Target, an NLP/P60 protein from Streptosporangiaceae: MPRQREPGPSEGRKSGSPARPLGIQRRLTPGRTAAAAALRQLGTPYVWGGGSGRGPTRGGFDCSGLALHAWSKAGVRLTHYTGSQFRQGRRVPFSQLRAGDLVFFGGGSGDPTHVGVYLEDGTMVHAPKTGDVVRTVDFAGSSYYRARYRGAVRPSTR

Starting design, a 65-residue minibinder: MKKIVTDEMFKAFVKLIDDSGLDFDKALEAYKKYAKKTKGLDEEEQKEAFHKLYSRYLKYKAKKQ

This is the structural model for those sequences.
Amino acid sequence: MPRQREPGPSEGRKSGSPARPLGIQRRLTPGRTAAAAALRQLGTPYVWGGGSGRGPTRGGFDCSGLALHAWSKAGVRLTHYTGSQFRQGRRVPFSQLRAGDLVFFGGGSGDPTHVGVYLEDGTMVHAPKTGDVVRTVDFAGSSYYRARYRGAVRPSTR
Amino acid sequence: MKKIVTDEMFKAFVKLIDDSGLDFDKALEAYKKYAKKTKGLDEEEQKEAFHKLYSRYLKYKAKKQ
Repeated sequence: MPRQREPGPSEGRKSGSPARPLGIQRRLTPGRTAAAAALRQLGTPYVWGGGSGRGPTRGGFDCSGLALHAWSKAGVRLTHYTGSQFRQGRRVPFSQLRAGDLVFFGGGSGDPTHVGVYLEDGTMVHAPKTGDVVRTVDFAGSSYYRARYRGAVRPSTR
Repeated sequence: MKKIVTDEMFKAFVKLIDDSGLDFDKALEAYKKYAKKTKGLDEEEQKEAFHKLYSRYLKYKAKKQ
């Protein structure tokens, strides 16, 4: 089961209290706000059906529950369903991904079955599966995720 | 099962969702209870069926407009 070996940098920096004067800047994009919110959930258990705007439910998040939680902190309401989230914003080409963009996987030609919150450098934070926790993964460097990639969406209310 | 989602299951699913007032948590709990009675599905199969049922439900609701 240890397919999801993380590079490790998110572990050391995710505590996120120190030195950064981040919270007083008007320059945070909605996407950076969402990415930060998702990163604050590192280590939270995966629970199918888990997640809300306020935080984990039933003890955790599923993939779309984490995404909706993250974007709730940026003032955007997402539906707790990957297929709906896949349609709740603009399409974004891979080369133009920014922090907070939702990246989608699986489902063949139907609705995607998995979603993560993009960070940088081909890396996302996601709630992967039962028995696991919210964590980062280099999906762009993963043959598994590359084979299942469905594209990305930048959430918006319009 | 040859087909993961049947018309019978969809009709039951619509009722479960509508009875939940479109509350995701209530809908999921109702579905899990129903899925217990349709036993042949492991957790992954239950997730897959839920995904297909909900996708179909959203299309159904859009047509009622």

The site consists mostly of target loops. The binder's second and third helices surround the target's Trp48. Helix 2 also meets target Gly49, Arg58 and His80, while helix 3 reaches Tyr81, Asp111, Thr113 and Thr130. All structures and outcomes here are model predictions, not experimental results.

## Step 1: F24L/K47S

The F24L/K47S variant is predicted to bind far less tightly than the starting design, which remains the current lead. Binder Phe24 rests against target Gly49 and His80, and binder Lys47 against target Trp48. The smaller replacements may cover those surfaces poorly, but the variant cannot be placed reliably, and neither edit can be singled out.

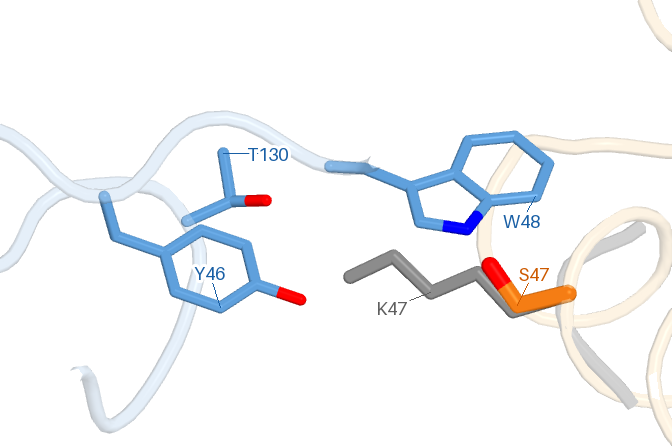
K47S, overlaid on the earlier pose, with the old side chain gray, the new one orange, and target Tyr46, Trp48 and Thr130 blue. The close-ups each come from a single predicted structure, whose polar contacts are dashed; the text goes by what most predictions agree on, which may be fewer bonds.

## Step 2: F24Y/D25S

Under F24Y/D25S, predicted binding is better, and both helix 2 edits carry forward. Binder Tyr24 keeps the contact with target His80 but not Gly49, while binder Ser25 gives up the aspartate's salt bridge to target Arg58. Binder Glu29 now lies against that arginine, and binder Lys32 is no longer close to it. Less repulsion between positive charges might help, though the contacts offer no clear explanation.

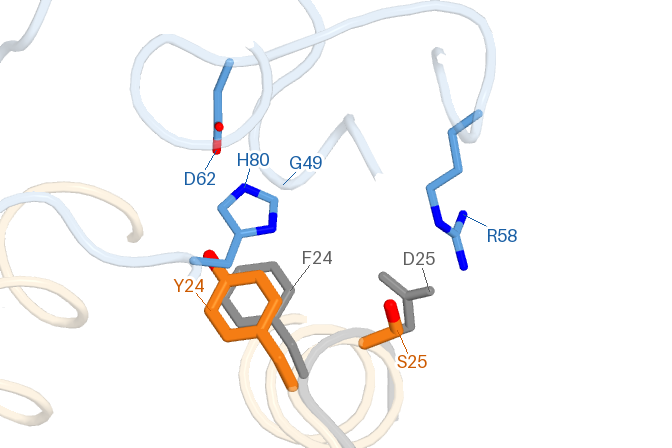
F24Y/D25S with target Gly49, Arg58, Asp62 and His80.

## Step 3: K32F

The K32F variant, set against the current lead, is a far weaker binder in the model. Binder Lys32, on helix 2, touches target Trp48 and hydrogen-bonds to its backbone. With phenylalanine, no dependable binding arrangement emerges, perhaps because a rigid ring cannot fit where a flexible chain does.

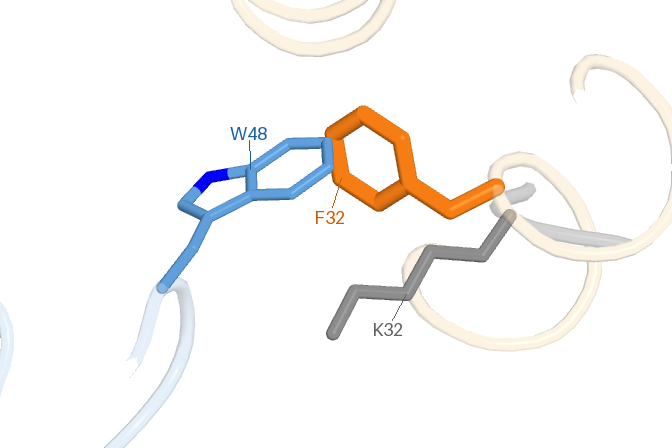
K32F, overlaid on the earlier pose, beside target Trp48.

## Step 4: K47Q

Introduced into the current lead, K47Q produces a predicted gain in binding and is kept. On binder helix 3, Gln47 preserves the lysine's contact with target Trp48 and hydrogen bond to Tyr46, and adds a bond to target Thr130. An amide can both donate and accept hydrogen bonds, which probably suits these polar neighbors.

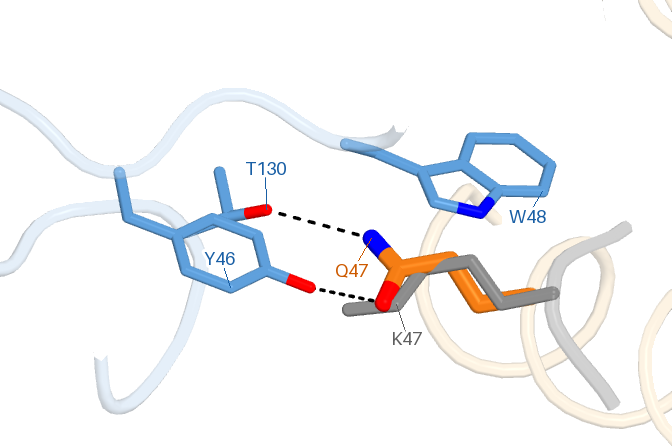
K47Q among target Tyr46, Trp48 and Thr130.

## Step 5: Q46I

The Q46I variant is expected to bind much less tightly than the current lead. Binder Gln46 lies against target Trp48 from helix 3, and with isoleucine the binder's placement becomes uncertain. A side chain that branches near the backbone may fit poorly here.

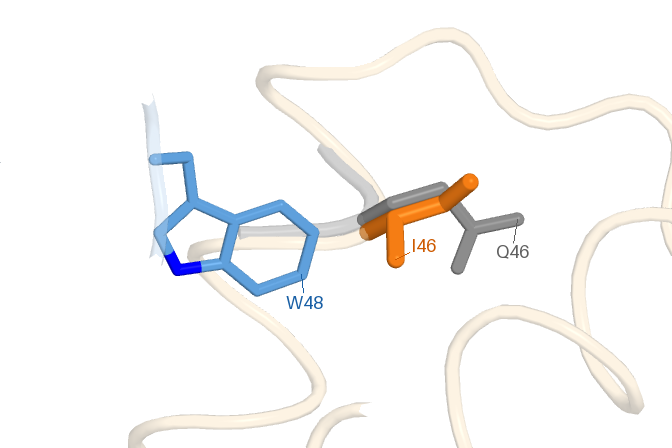
Q46I next to target Trp48.

## Step 6: K32G/F50Y

Under K32G/F50Y, computed binding is far worse. Binder Lys32 and Phe50 both contact target Trp48. Glycine removes the lysine's side chain, and tyrosine adds a hydroxyl that could be costly to bury. Without a trustworthy model of the complex, either edit could be responsible.

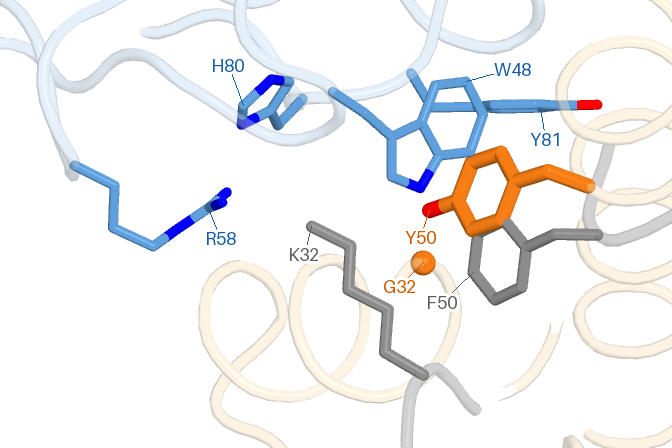
K32G/F50Y with target Trp48, Arg58, His80 and Tyr81.

## Step 7: L28W

Set against the current lead, L28W is predicted to be a much weaker binder. Binder Leu28, on helix 2, sits against target Trp48. The variant finds no convincing fit, which suggests too little room for tryptophan's double ring.

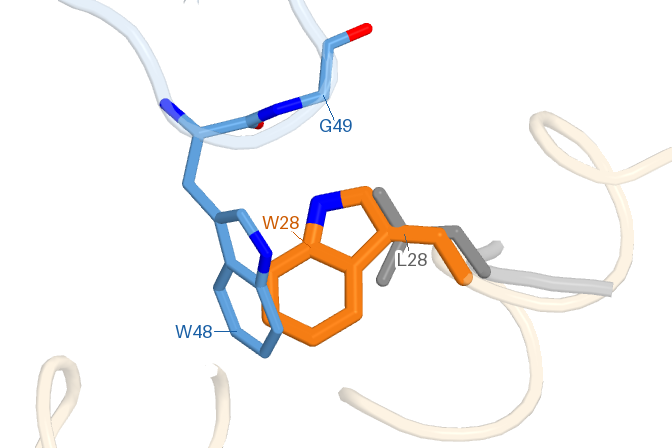
L28W, overlaid on the earlier pose, near target Trp48 and Gly49.

## Step 8: K32L/L58I

Introduced into the current lead, K32L/L58I produces a large loss in modelled binding. Binder Lys32 meets target Trp48, and Leu58 on helix 3 meets target Tyr81. Both edits change side-chain branching and might disturb these contacts, but the variant's position is too uncertain to tell.

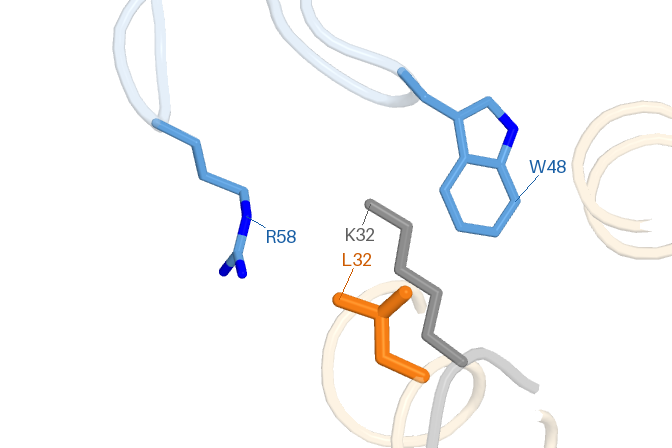
K32L with target Trp48 and Arg58.

## Step 9: Y24Q/Q47V

The Y24Q/Q47V variant should, by prediction, bind far less tightly than the current lead. The binder loses the Tyr24 ring, now against target His80 and Tyr81, and the Gln47 amide that bonds to target Tyr46 and Thr130. Either loss could matter, and no reliable complex emerges.

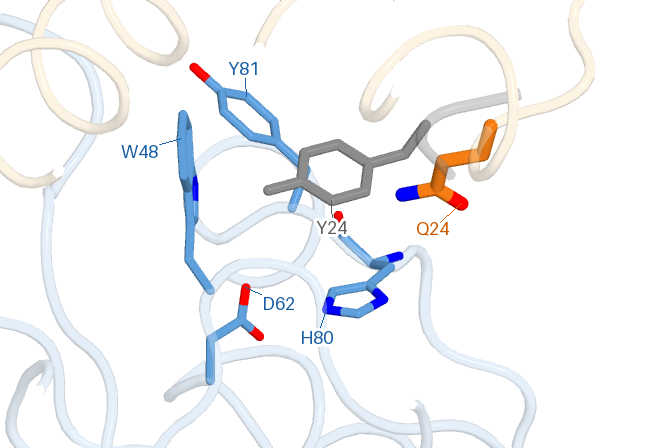
Y24Q, overlaid on the earlier pose, with target Trp48, Asp62, His80 and Tyr81.

## Step 10: E29W/Q46V

Under E29W/Q46V, predicted binding is much worse. The edits remove binder Glu29's salt bridge to target Arg58 and replace binder Gln46 beside target Trp48, leaving the binding geometry unresolved. Valine branches like the isoleucine of step 5, so position 46 is a plausible but unproven cause.

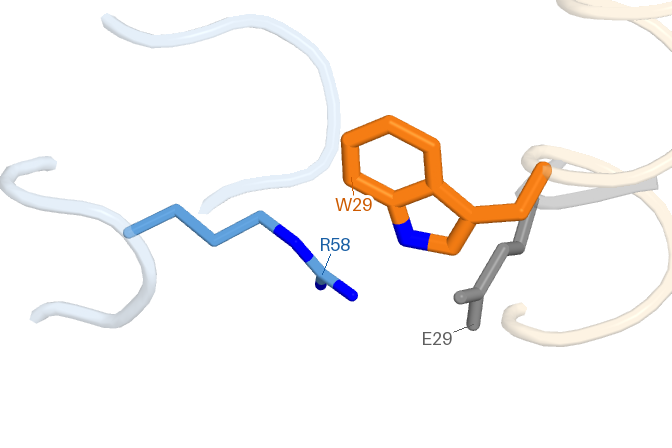
E29W beside target Arg58.

## Step 11: I17V/L28V

The I17V/L28V variant is a stronger predicted binder than the current lead and replaces it. Binder Val28 touches both target Trp48 and Gly49, where leucine reaches only Trp48, and binder Ser25 gains a hydrogen bond to the Gly49 backbone. The shorter side chain may let helix 2 settle closer. Position 17, on helix 1, makes no lasting target contact before or after, but could contribute indirectly.

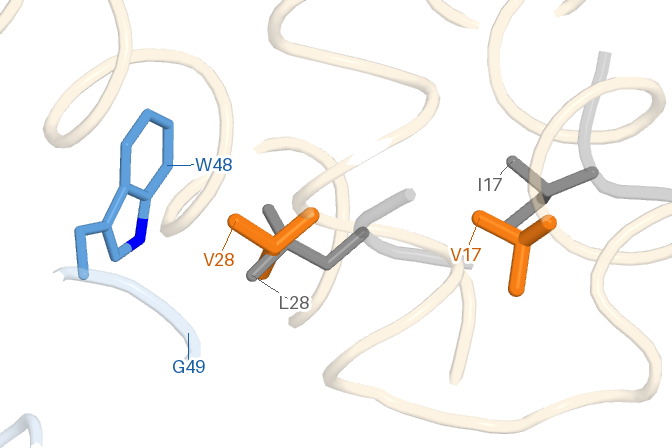
I17V/L28V with target Trp48 and Gly49.

## Step 12: E29A

Introduced into the current lead, E29A produces essentially no change in computed binding and is not kept. Binder Ala29 only grazes target Arg58, so the glutamate's salt bridge appears dispensable, as ion pairs exposed to water often are.

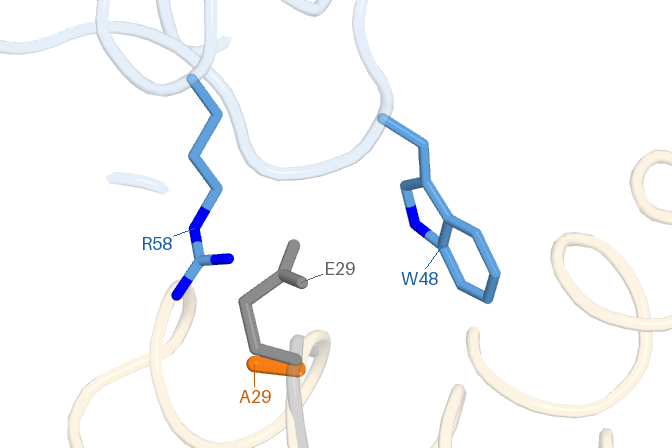
E29A with target Trp48 and Arg58.

## Step 13: V28A/E29A

The V28A/E29A variant is expected to bind far less tightly than the current lead. Binder Ala28 still touches target Trp48 but loses Gly49, and Ala29 has no stable partner. Binder Tyr24 picks up Gly49, while binder Tyr31 loses Trp48. Since E29A alone is about neutral, the likely cause is that alanine underfills position 28.

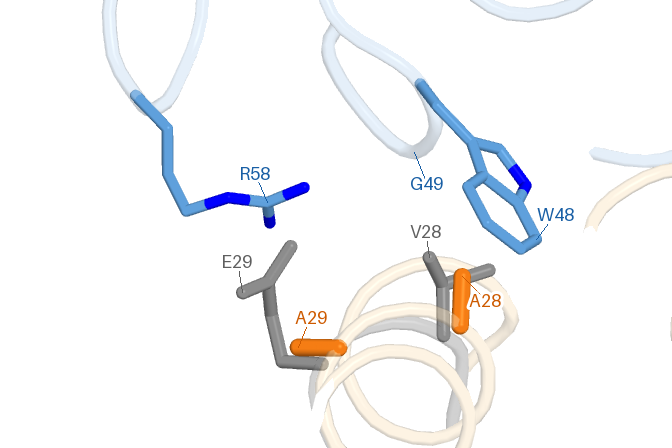
V28A/E29A with target Trp48, Gly49 and Arg58.

## Step 14: Y54V

Under Y54V, predicted binding is about the same, and the current lead stays. On binder helix 3, valine contacts target Tyr81 as tyrosine does, so an aromatic ring seems unnecessary here.

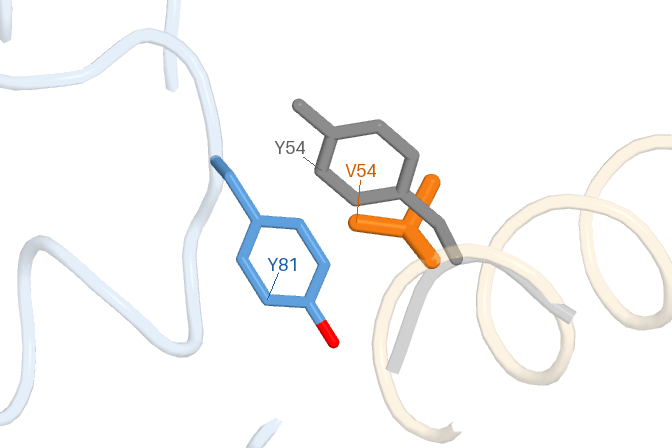
Y54V next to target Tyr81.

## Step 15: Y31F/K32G

The Y31F/K32G variant, set against the current lead, is a roughly equivalent binder in the model and is not adopted. Binder Phe31 only brushes target Trp48, and Gly32 loses the lysine's contact and hydrogen bond with it. Those interactions look optional, pointing to bulk as the problem in step 3 and to F50Y in step 6, although the lead has changed since then.

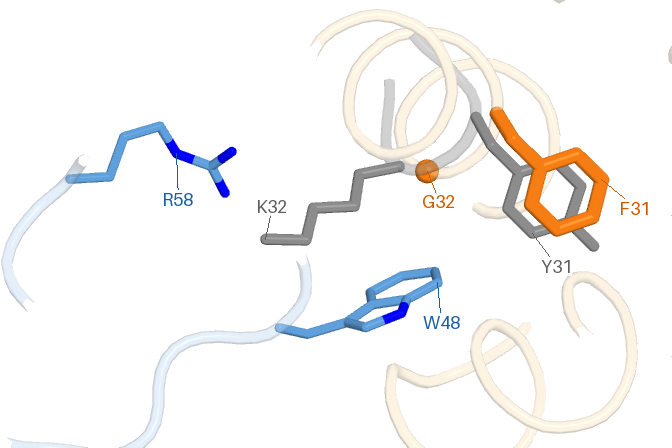
Y31F/K32G with target Trp48 and Arg58.

## Step 16: F50A

Introduced into the current lead, F50A produces a large predicted loss in binding. Binder Phe50 offers target Trp48 a broad nonpolar surface that a methyl group probably cannot replace, and the variant has no well-defined placement.

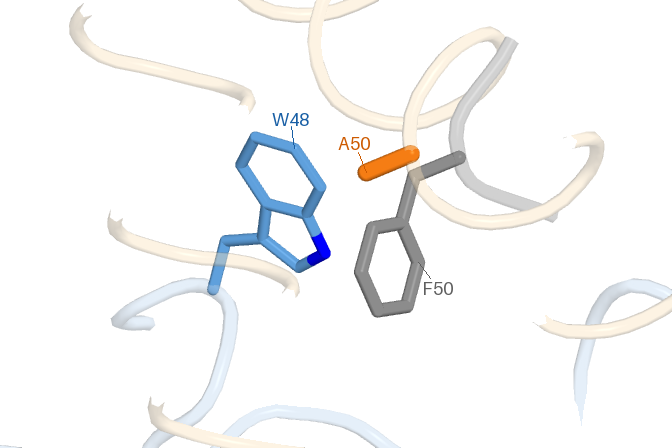
F50A, overlaid on the earlier pose, beside target Trp48.

## What this target wants

The best design comes from step 11 and carries I17V/F24Y/D25S/L28V/K47Q. It is predicted to bind far better than the start, with a confidently modelled interface.

Final sequence: MKKIVTDEMFKAFVKLVDDSGLDYSKAVEAYKKYAKKTKGLDEEEQQEAFHKLYSRYLKYKAKKQ

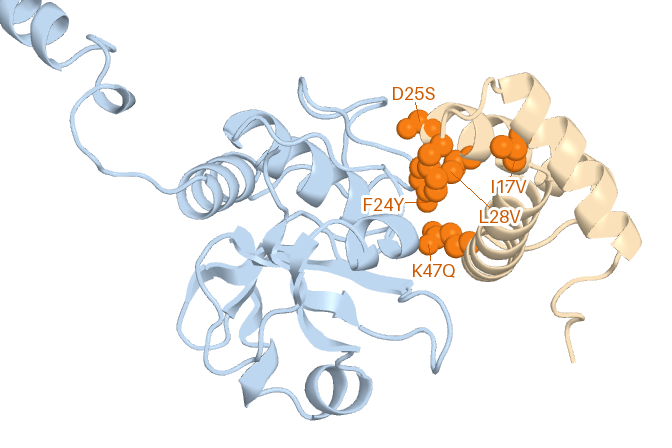
The final complex, with the target pale blue, the binder pale orange, and side chains that differ from the start as orange spheres.

The predictions favor a close fit around target Trp48, with binder Phe50, Gln46 and a modest nonpolar residue such as valine at 28. They favor glutamine at 47, hydrogen-bonding to target Thr130. They also favor binder Tyr24 against target His80 and Tyr81, paired with Ser25 bonding to the backbone of target Gly49. Binder Glu43, His51 and Ser55 supply further hydrogen bonds to target Thr130 or Asp111 but are untested, and Leu58 is never edited alone.

The predictions tolerate alanine at binder position 29, valine at 54, and phenylalanine at 31 together with glycine at 32. They argue against phenylalanine at 32, tryptophan and probably alanine at 28, branching near the backbone at 46, and removing the ring at 50.